Engineer: The target is PET54 from Saccharomyces cerevisiae: MKASSKAIKLVLDHLKSTGRVLGSVESGNSATISEKTASVNKQQQLQEKKPSVLQYRSYNPYLVKEDFLSILPENLYKKRGQFTNELDFQLMKVRDPKYFQFKDQYYLFFNDYNSLTEYIKLTKHSRINKIRVKMTPLAQPLPTLLTKLQRYSKNLYNAFRSSEQYFEGLNEKVDVSGEFTTNQLRSILDSVEEIENKSVLVWNIPTKLRSHDILNYFWFYNIRSSFKIYWDDEMKRNLRFISFENSHDAYRFKRNYHGLLAKELLTLSEKGDAADYSLEMDDSKILIEHLSE

The starting minibinder is: SDEVRYLLERARFLLLYAKWLIMFAEYLADQGDYETAIELFNEALEILEKALDLLDQARKKAEELGDPSLAEKIRDLMKEAREKLEEAEELIQRAEQMLKEK

The two are predicted to dock like this:
Amino acid sequence: MKASSKAIKLVLDHLKSTGRVLGSVESGNSATISEKTASVNKQQQLQEKKPSVLQYRSYNPYLVKEDFLSILPENLYKKRGQFTNELDFQLMKVRDPKYFQFKDQYYLFFNDYNSLTEYIKLTKHSRINKIRVKMTPLAQPLPTLLTKLQRYSKNLYNAFRSSEQYFEGLNEKVDVSGEFTTNQLRSILDSVEEIENKSVLVWNIPTKLRSHDILNYFWFYNIRSSFKIYWDDEMKRNLRFISFENSHDAYRFKRNYHGLLAKELLTLSEKGDAADYSLEMDDSKILIEHLSE
Amino acid sequence: SDEVRYLLERARFLLLYAKWLIMFAEYLADQGDYETAIELFNEALEILEKALDLLDQARKKAEELGDPSLAEKIRDLMKEAREKLEEAEELIQRAEQMLKEK
Repeated sequence: MKASSKAIKLVLDHLKSTGRVLGSVESGNSATISEKTASVNKQQQLQEKKPSVLQYRSYNPYLVKEDFLSILPENLYKKRGQFTNELDFQLMKVRDPKYFQFKDQYYLFFNDYNSLTEYIKLTKHSRINKIRVKMTPLAQPLPTLLTKLQRYSKNLYNAFRSSEQYFEGLNEKVDVSGEFTTNQLRSILDSVEEIENKSVLVWNIPTKLRSHDILNYFWFYNIRSSFKIYWDDEMKRNLRFISFENSHDAYRFKRNYHGLLAKELLTLSEKGDAADYSLEMDDSKILIEHLSE
Repeated sequence: SDEVRYLLERARFLLLYAKWLIMFAEYLADQGDYETAIELFNEALEILEKALDLLDQARKKAEELGDPSLAEKIRDLMKEAREKLEEAEELIQRAEQMLKEK
């Protein structure tokens, strides 16, 4: 019950906090009537506003916060790595909620809309990797955005725990009630990042390797869970989610196995079924995406 | 719609795989491994062609069911897949030129 129990509790606490924003506050809130009334008023104000979020479309999945800060005019910031609270933002790589695949876009979450508009103004002539920056305010209302993020967060949390929870949770409703604040958005993003740091998506692990086989062969990586998210029988392609007790093992796993021929993995794991794999597998490569990258 | 949903799920899965193939191939090309990059780009083309076939089947079924909103969404997805296919073809040409110069 070591790192995995601690990670589970952290994600559970985040989901309870998010649920408090979206619905659980309604049922379990111990705040006084005055405090509850004030919270409801804030929620109504935020629901009437557009979220303070910029969308940046890019095929490059490796952009980090510093890439978006370094394009600000130098006279407004000291050096790379130093930020002001006024233009501070949280960066999110946008992924689909079912397969966790990068959607060629980033969200920049600002504290308020004035900060967002100032960022656009200051960066409109800037370039990232020689590509002209085009930042677009997100048109979605805040409740719609929160619902999408909670759907993603819940699916990711369920996958981190087990295949059973992931598949059972895919069609569960996500409540869009409670308080909608920028701090709650940041809390969701922080909790998601914690799990993403410990998770990878893997294409083409041989289908004969069940979850227990993977746990046994890779025992030295401290794998928490492993299961196939999707399988196409005709094309013989699969996508597997693997989570680890810590982020170091997730990085190590990718470093050691990304680009390996799938049949070579069988040779490294067990000898008993090597002939079977040569009959089933083509020259597919194992492709690994670390979710935090 | 169970048939349409099944076809769309398969197509989406293949589109995601093709995207990942292209991303890895671009990385390899940036490292100078143009031969492997071209192999992966060509696999991505094969995968994209299959995904487009599944999407076309789904579009026809959506039209049979009288769901023009779904059919339009599928056409948008097909447009995105065709753009990726063209991107992969361009990347192959560039990688072949770089291999020739190297």

Analyst: All structures, and every verdict on binding, are computed rather than measured.

Engineer: Binder L16 rests against target Q101, K19 forms a salt bridge with target D104, and W20 lies against target E289. Can you tell me whether L16M, K19Q and W20F together improve or worsen binding?

Analyst: They improve predicted binding, so this variant becomes the working design. M16 keeps the Q101 contact, Q19 gives up the salt bridge, and F20 nestles among target W203, H258, L287 and E289. That broader packing may explain the gain, though no swap is isolated.

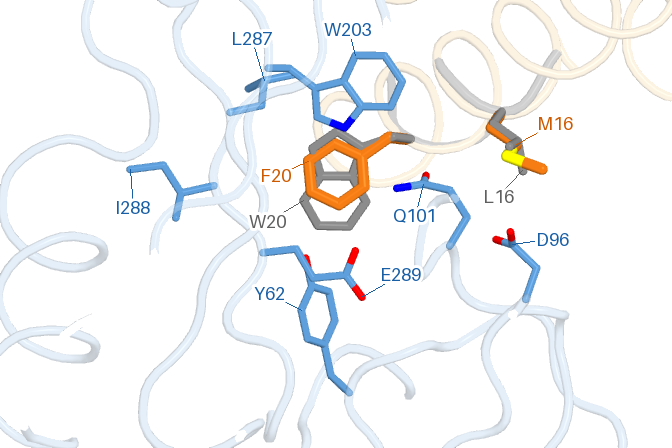
W20F and L16M near target Q101, W203, L287 and E289, with old side chains gray, new ones orange and target residues blue. Each close-up shows one of several predicted models, with close polar atoms joined by dashes; only those that persist from model to model count as bonds in the text.

Engineer: Binder F20 sits in that patch, M23 touches target P61, and T36 grazes target K285. Do F20W, M23R and T36D cost us anything?

Analyst: Yes, predicted binding drops, and the working design stays. The binder shifts, W20 hydrogen-bonds to target E289, and R23 and D36 form salt bridges with target D104 and K285, respectively. Binder Y17 loses its hydrogen bond to target R237, but the contacts don't clearly explain the decline.

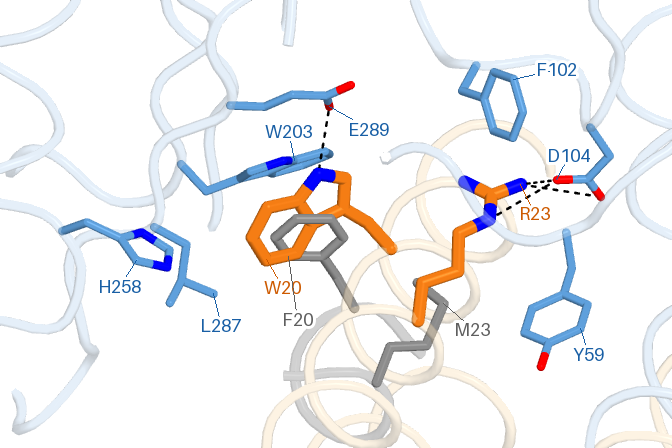
F20W and M23R with target D104, W203, L287 and E289.

Engineer: Binder R10, on helix 1, forms salt bridges with target D232 and E234. Does the binder bind better with R10W?

Analyst: No, it is predicted to be far worse, so R10 stays. No reliable bound arrangement emerges, probably because tryptophan cannot supply the positive charge those two carboxylates favor.

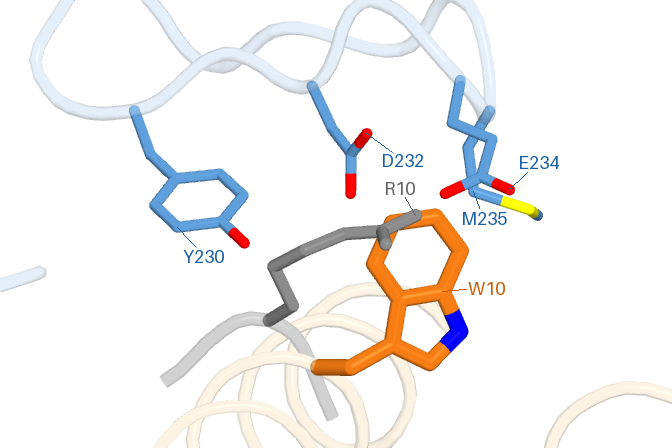
R10W beside target Y230, D232, E234 and M235.

Engineer: Binder M23 leans on target P61. What is your verdict on M23R alone: a help, a hindrance, or neither?

Analyst: A predicted help, and it joins the working design. R23 keeps the P61 contact, touches target F102, hydrogen-bonds to its backbone and pairs with target D104. Arginine seems to offer both a stalk for packing and a charged tip. The binder also shifts, bringing its R12 to target D96 and Y99.

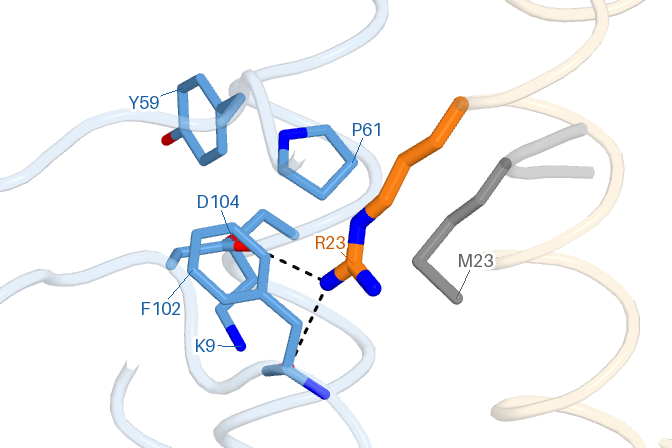
M23R among target P61, F102 and D104.

Engineer: Binder F20 now touches target W203 and L287, while E87, on helix 3, has no lasting contact. Do F20W and E87Y improve or worsen binding?

Analyst: They improve it in the prediction, and both carry forward. W20 keeps those neighbors and hydrogen-bonds to target E289, which phenylalanine's ring cannot do. Y87 finds no steady partner, and a shift takes binder E9 away from target K98, Y99 and Y230. Either swap could be responsible. The earlier variant with W20 and R23 may have suffered from T36D or from lacking Y87.

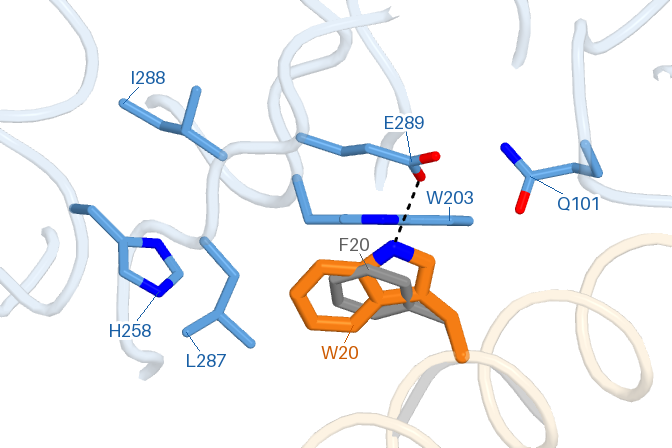
F20W next to target W203, H258, L287 and E289.

Engineer: Binder F13 is surrounded by target W203, Y230, D232, R237, N238 and L239. Binder Y17 touches target W203 and R237 and hydrogen-bonds to N204, while binder R23 meets target P61, F102 and D104. Do F13E, Y17H and R23Y cost us anything?

Analyst: Yes, the computed loss is large, and none is kept. The binder cannot be placed with confidence. Plausible causes include a carboxylate in an aromatic pocket beside target D232, a smaller ring at 17 and the lost charge at 23, but their effects cannot be separated.

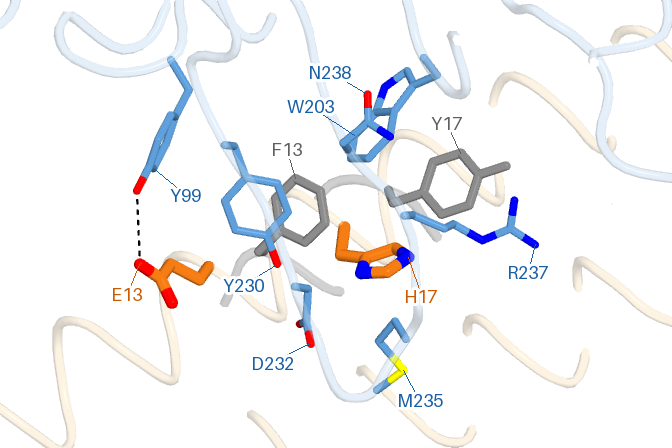
F13E and Y17H with target W203, Y230, D232 and R237.

Engineer: Binder E43, on helix 2, forms a salt bridge with target R237, and Y87 has no steady partner. Is binding better with E43D and Y87E?

Analyst: No, the prediction is probably worse, so the working design stands. The binder shifts, and neither new residue holds a target contact. Aspartate, one carbon shorter than glutamate, may simply fall short of R237.

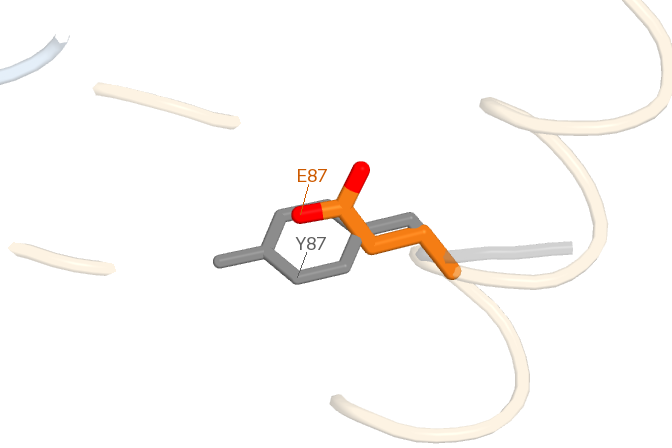
Y87E, with no target residue close enough to be drawn.

Engineer: Binder I47 brushes target M235 and R237, and Y87 remains unpartnered. Is I47Y with Y87E a help, a hindrance, or neither?

Analyst: A large predicted hindrance, and both are dropped. Y47 lies against M235 and hydrogen-bonds to R237, and E87 touches target S24. But the binder moves: its F13 loses target N238 and L239, and its W20 loses the hydrogen bond to target E289. The bulky tyrosine may gain its contacts by unseating helix 1.

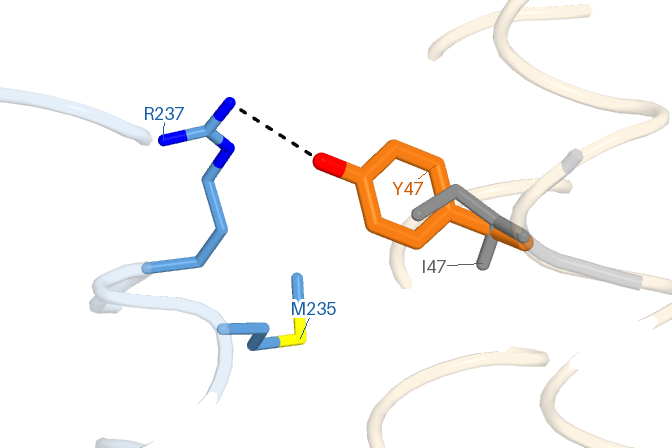
I47Y beside target M235 and R237.

Engineer: Binder M16 touches target Y99 and Q101, R23 still meets target P61, F102 and D104, and Y87 holds nothing steadily. Can you tell me whether M16F, R23H and Y87E improve or worsen binding?

Analyst: They greatly worsen modelled binding, so none carries forward. In a shifted pose, F16 adds target D96, while E87 has no lasting contact. H23 keeps P61 and hydrogen-bonds to the backbone of target Y59, but loses F102 and D104. Histidine, short and mostly uncharged, is probably a poor substitute for arginine, though the other swaps may contribute.

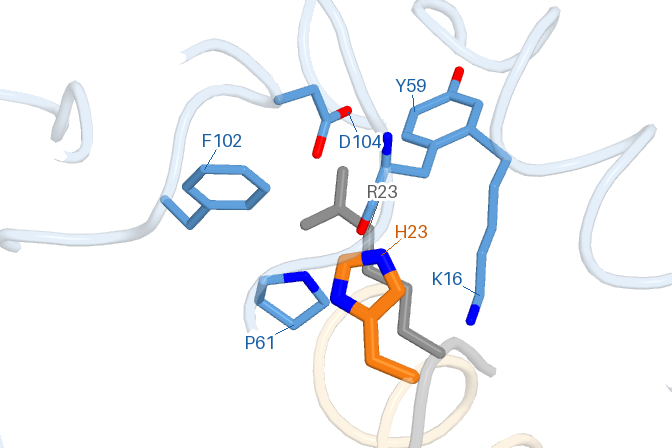
R23H near target Y59, P61, F102 and D104.

Engineer: Binder R12 has no stable target contact in the working design. Does R12Q cost us anything?

Analyst: No, it gains predicted binding and enters the working design. Q12 only skims target L12 and Y99, which hardly explains the gain. Removing an unpaired positive charge near target K98 may help.

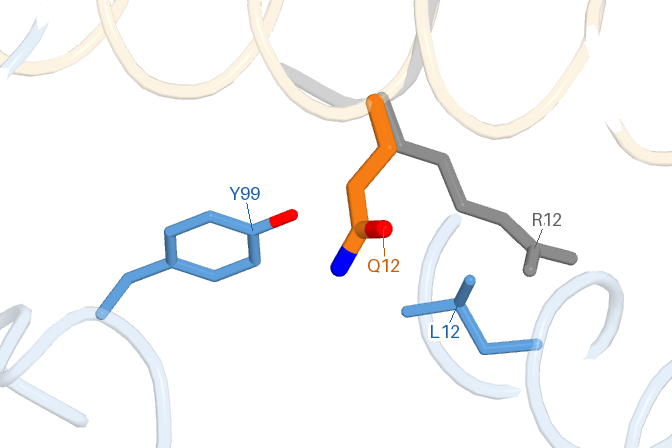
R12Q with target L12 and Y99.

Engineer: Binder I22 grazes target M1, and I47 grazes target M235 and R237. Binder K50 pairs with target E234 and rests on M235. Does the binder bind better with I22F, I47Q and K50V?

Analyst: No, it is computed to be far worse, and all three are discarded. There is no trustworthy complex to inspect. Valine cannot keep the E234 salt bridge, making K50V a suspect, but added bulk at 22 or polarity at 47 could also matter.

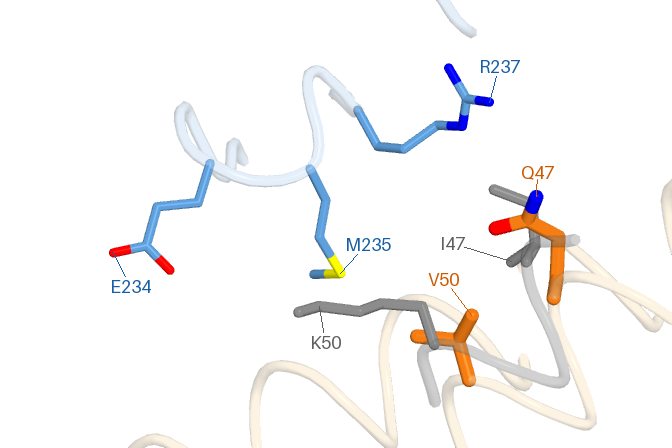
K50V and I47Q near target E234, M235 and R237.

Engineer: Back at binder R10, with its salt bridges to target D232 and E234, what is your verdict on R10H?

Analyst: A major hindrance to predicted binding, so R10 remains. As with tryptophan, no dependable pose appears. Both a large and a small ring fare badly, suggesting that this site needs arginine's charge and reach.

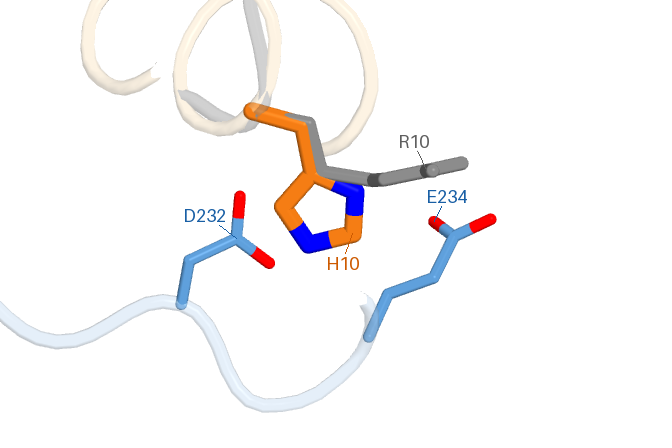
R10H beside target D232 and E234.

Engineer: Binder Q12 lightly touches target L12 and Y99, and Y87 now rests against target M1. Do Q12K and Y87E improve or worsen binding?

Analyst: They slightly worsen it in the prediction, so neither stays. The binder shifts, and neither K12 nor E87 has a steady contact. The restored positive charge or the lost M1 contact could account for the small decline.

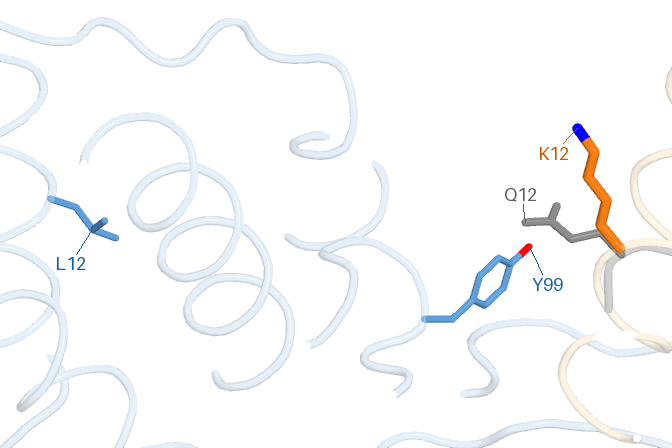
Q12K near target L12 and Y99.

Engineer: Binder Q12 and Y87 have those same neighbors, and R23 touches target P61 and pairs with D104. Do Q12R, R23K and Y87E cost us anything?

Analyst: Yes, predicted binding probably falls, and the working design is unchanged. R12 lies against target Y99 but close to the positive target K98, which may repel it. K23 keeps P61 and the D104 salt bridge and adds target Y59, while E87 loses M1. No single swap can be blamed.

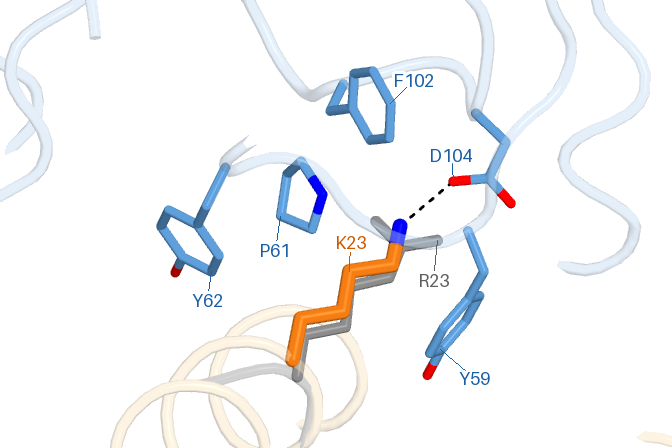
R23K among target Y59, P61, F102 and D104.

Engineer: Which design is best overall?

Analyst: The one carrying L16M, K19Q, M23R, E87Y and R12Q, with position 20 back to tryptophan. It is predicted to bind far better than the start, with a confidently modelled interface. Its sequence is: SDEVRYLLERAQFLLMYAQWLIRFAEYLADQGDYETAIELFNEALEILEKALDLLDQARKKAEELGDPSLAEKIRDLMKEAREKLEYAEELIQRAEQMLKEK

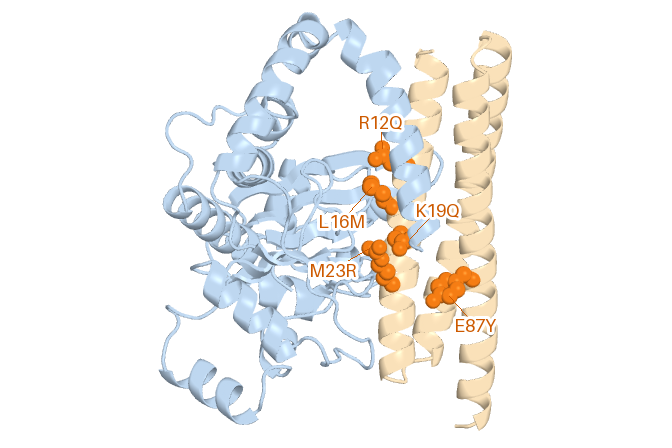
The whole final complex, with the target pale blue, the binder pale orange and side chains that differ from the start as orange spheres.

Engineer: What does this target want from a binder?

Analyst: The predictions favor an aromatic face on helix 1, with binder F13, Y17 and W20 gathered around target W203, flanked by two arginines. Those have clear support from single swaps: R10 for target D232 and E234, and R23 for target P61 and D104. On helix 2, long charged side chains appear useful, with binder E43 reaching target R237 and binder K50 reaching target E234. Neutral glutamine is favored at binder position 12. Binder Y87 may help through target M1, though it is never changed alone.

The predictions argue against rings at 10 and, less directly, against rings at 23, an acid at 13, a shorter acid at 43 and bulk at 47. They also suggest that a new contact is worth little if it unseats the aromatic face.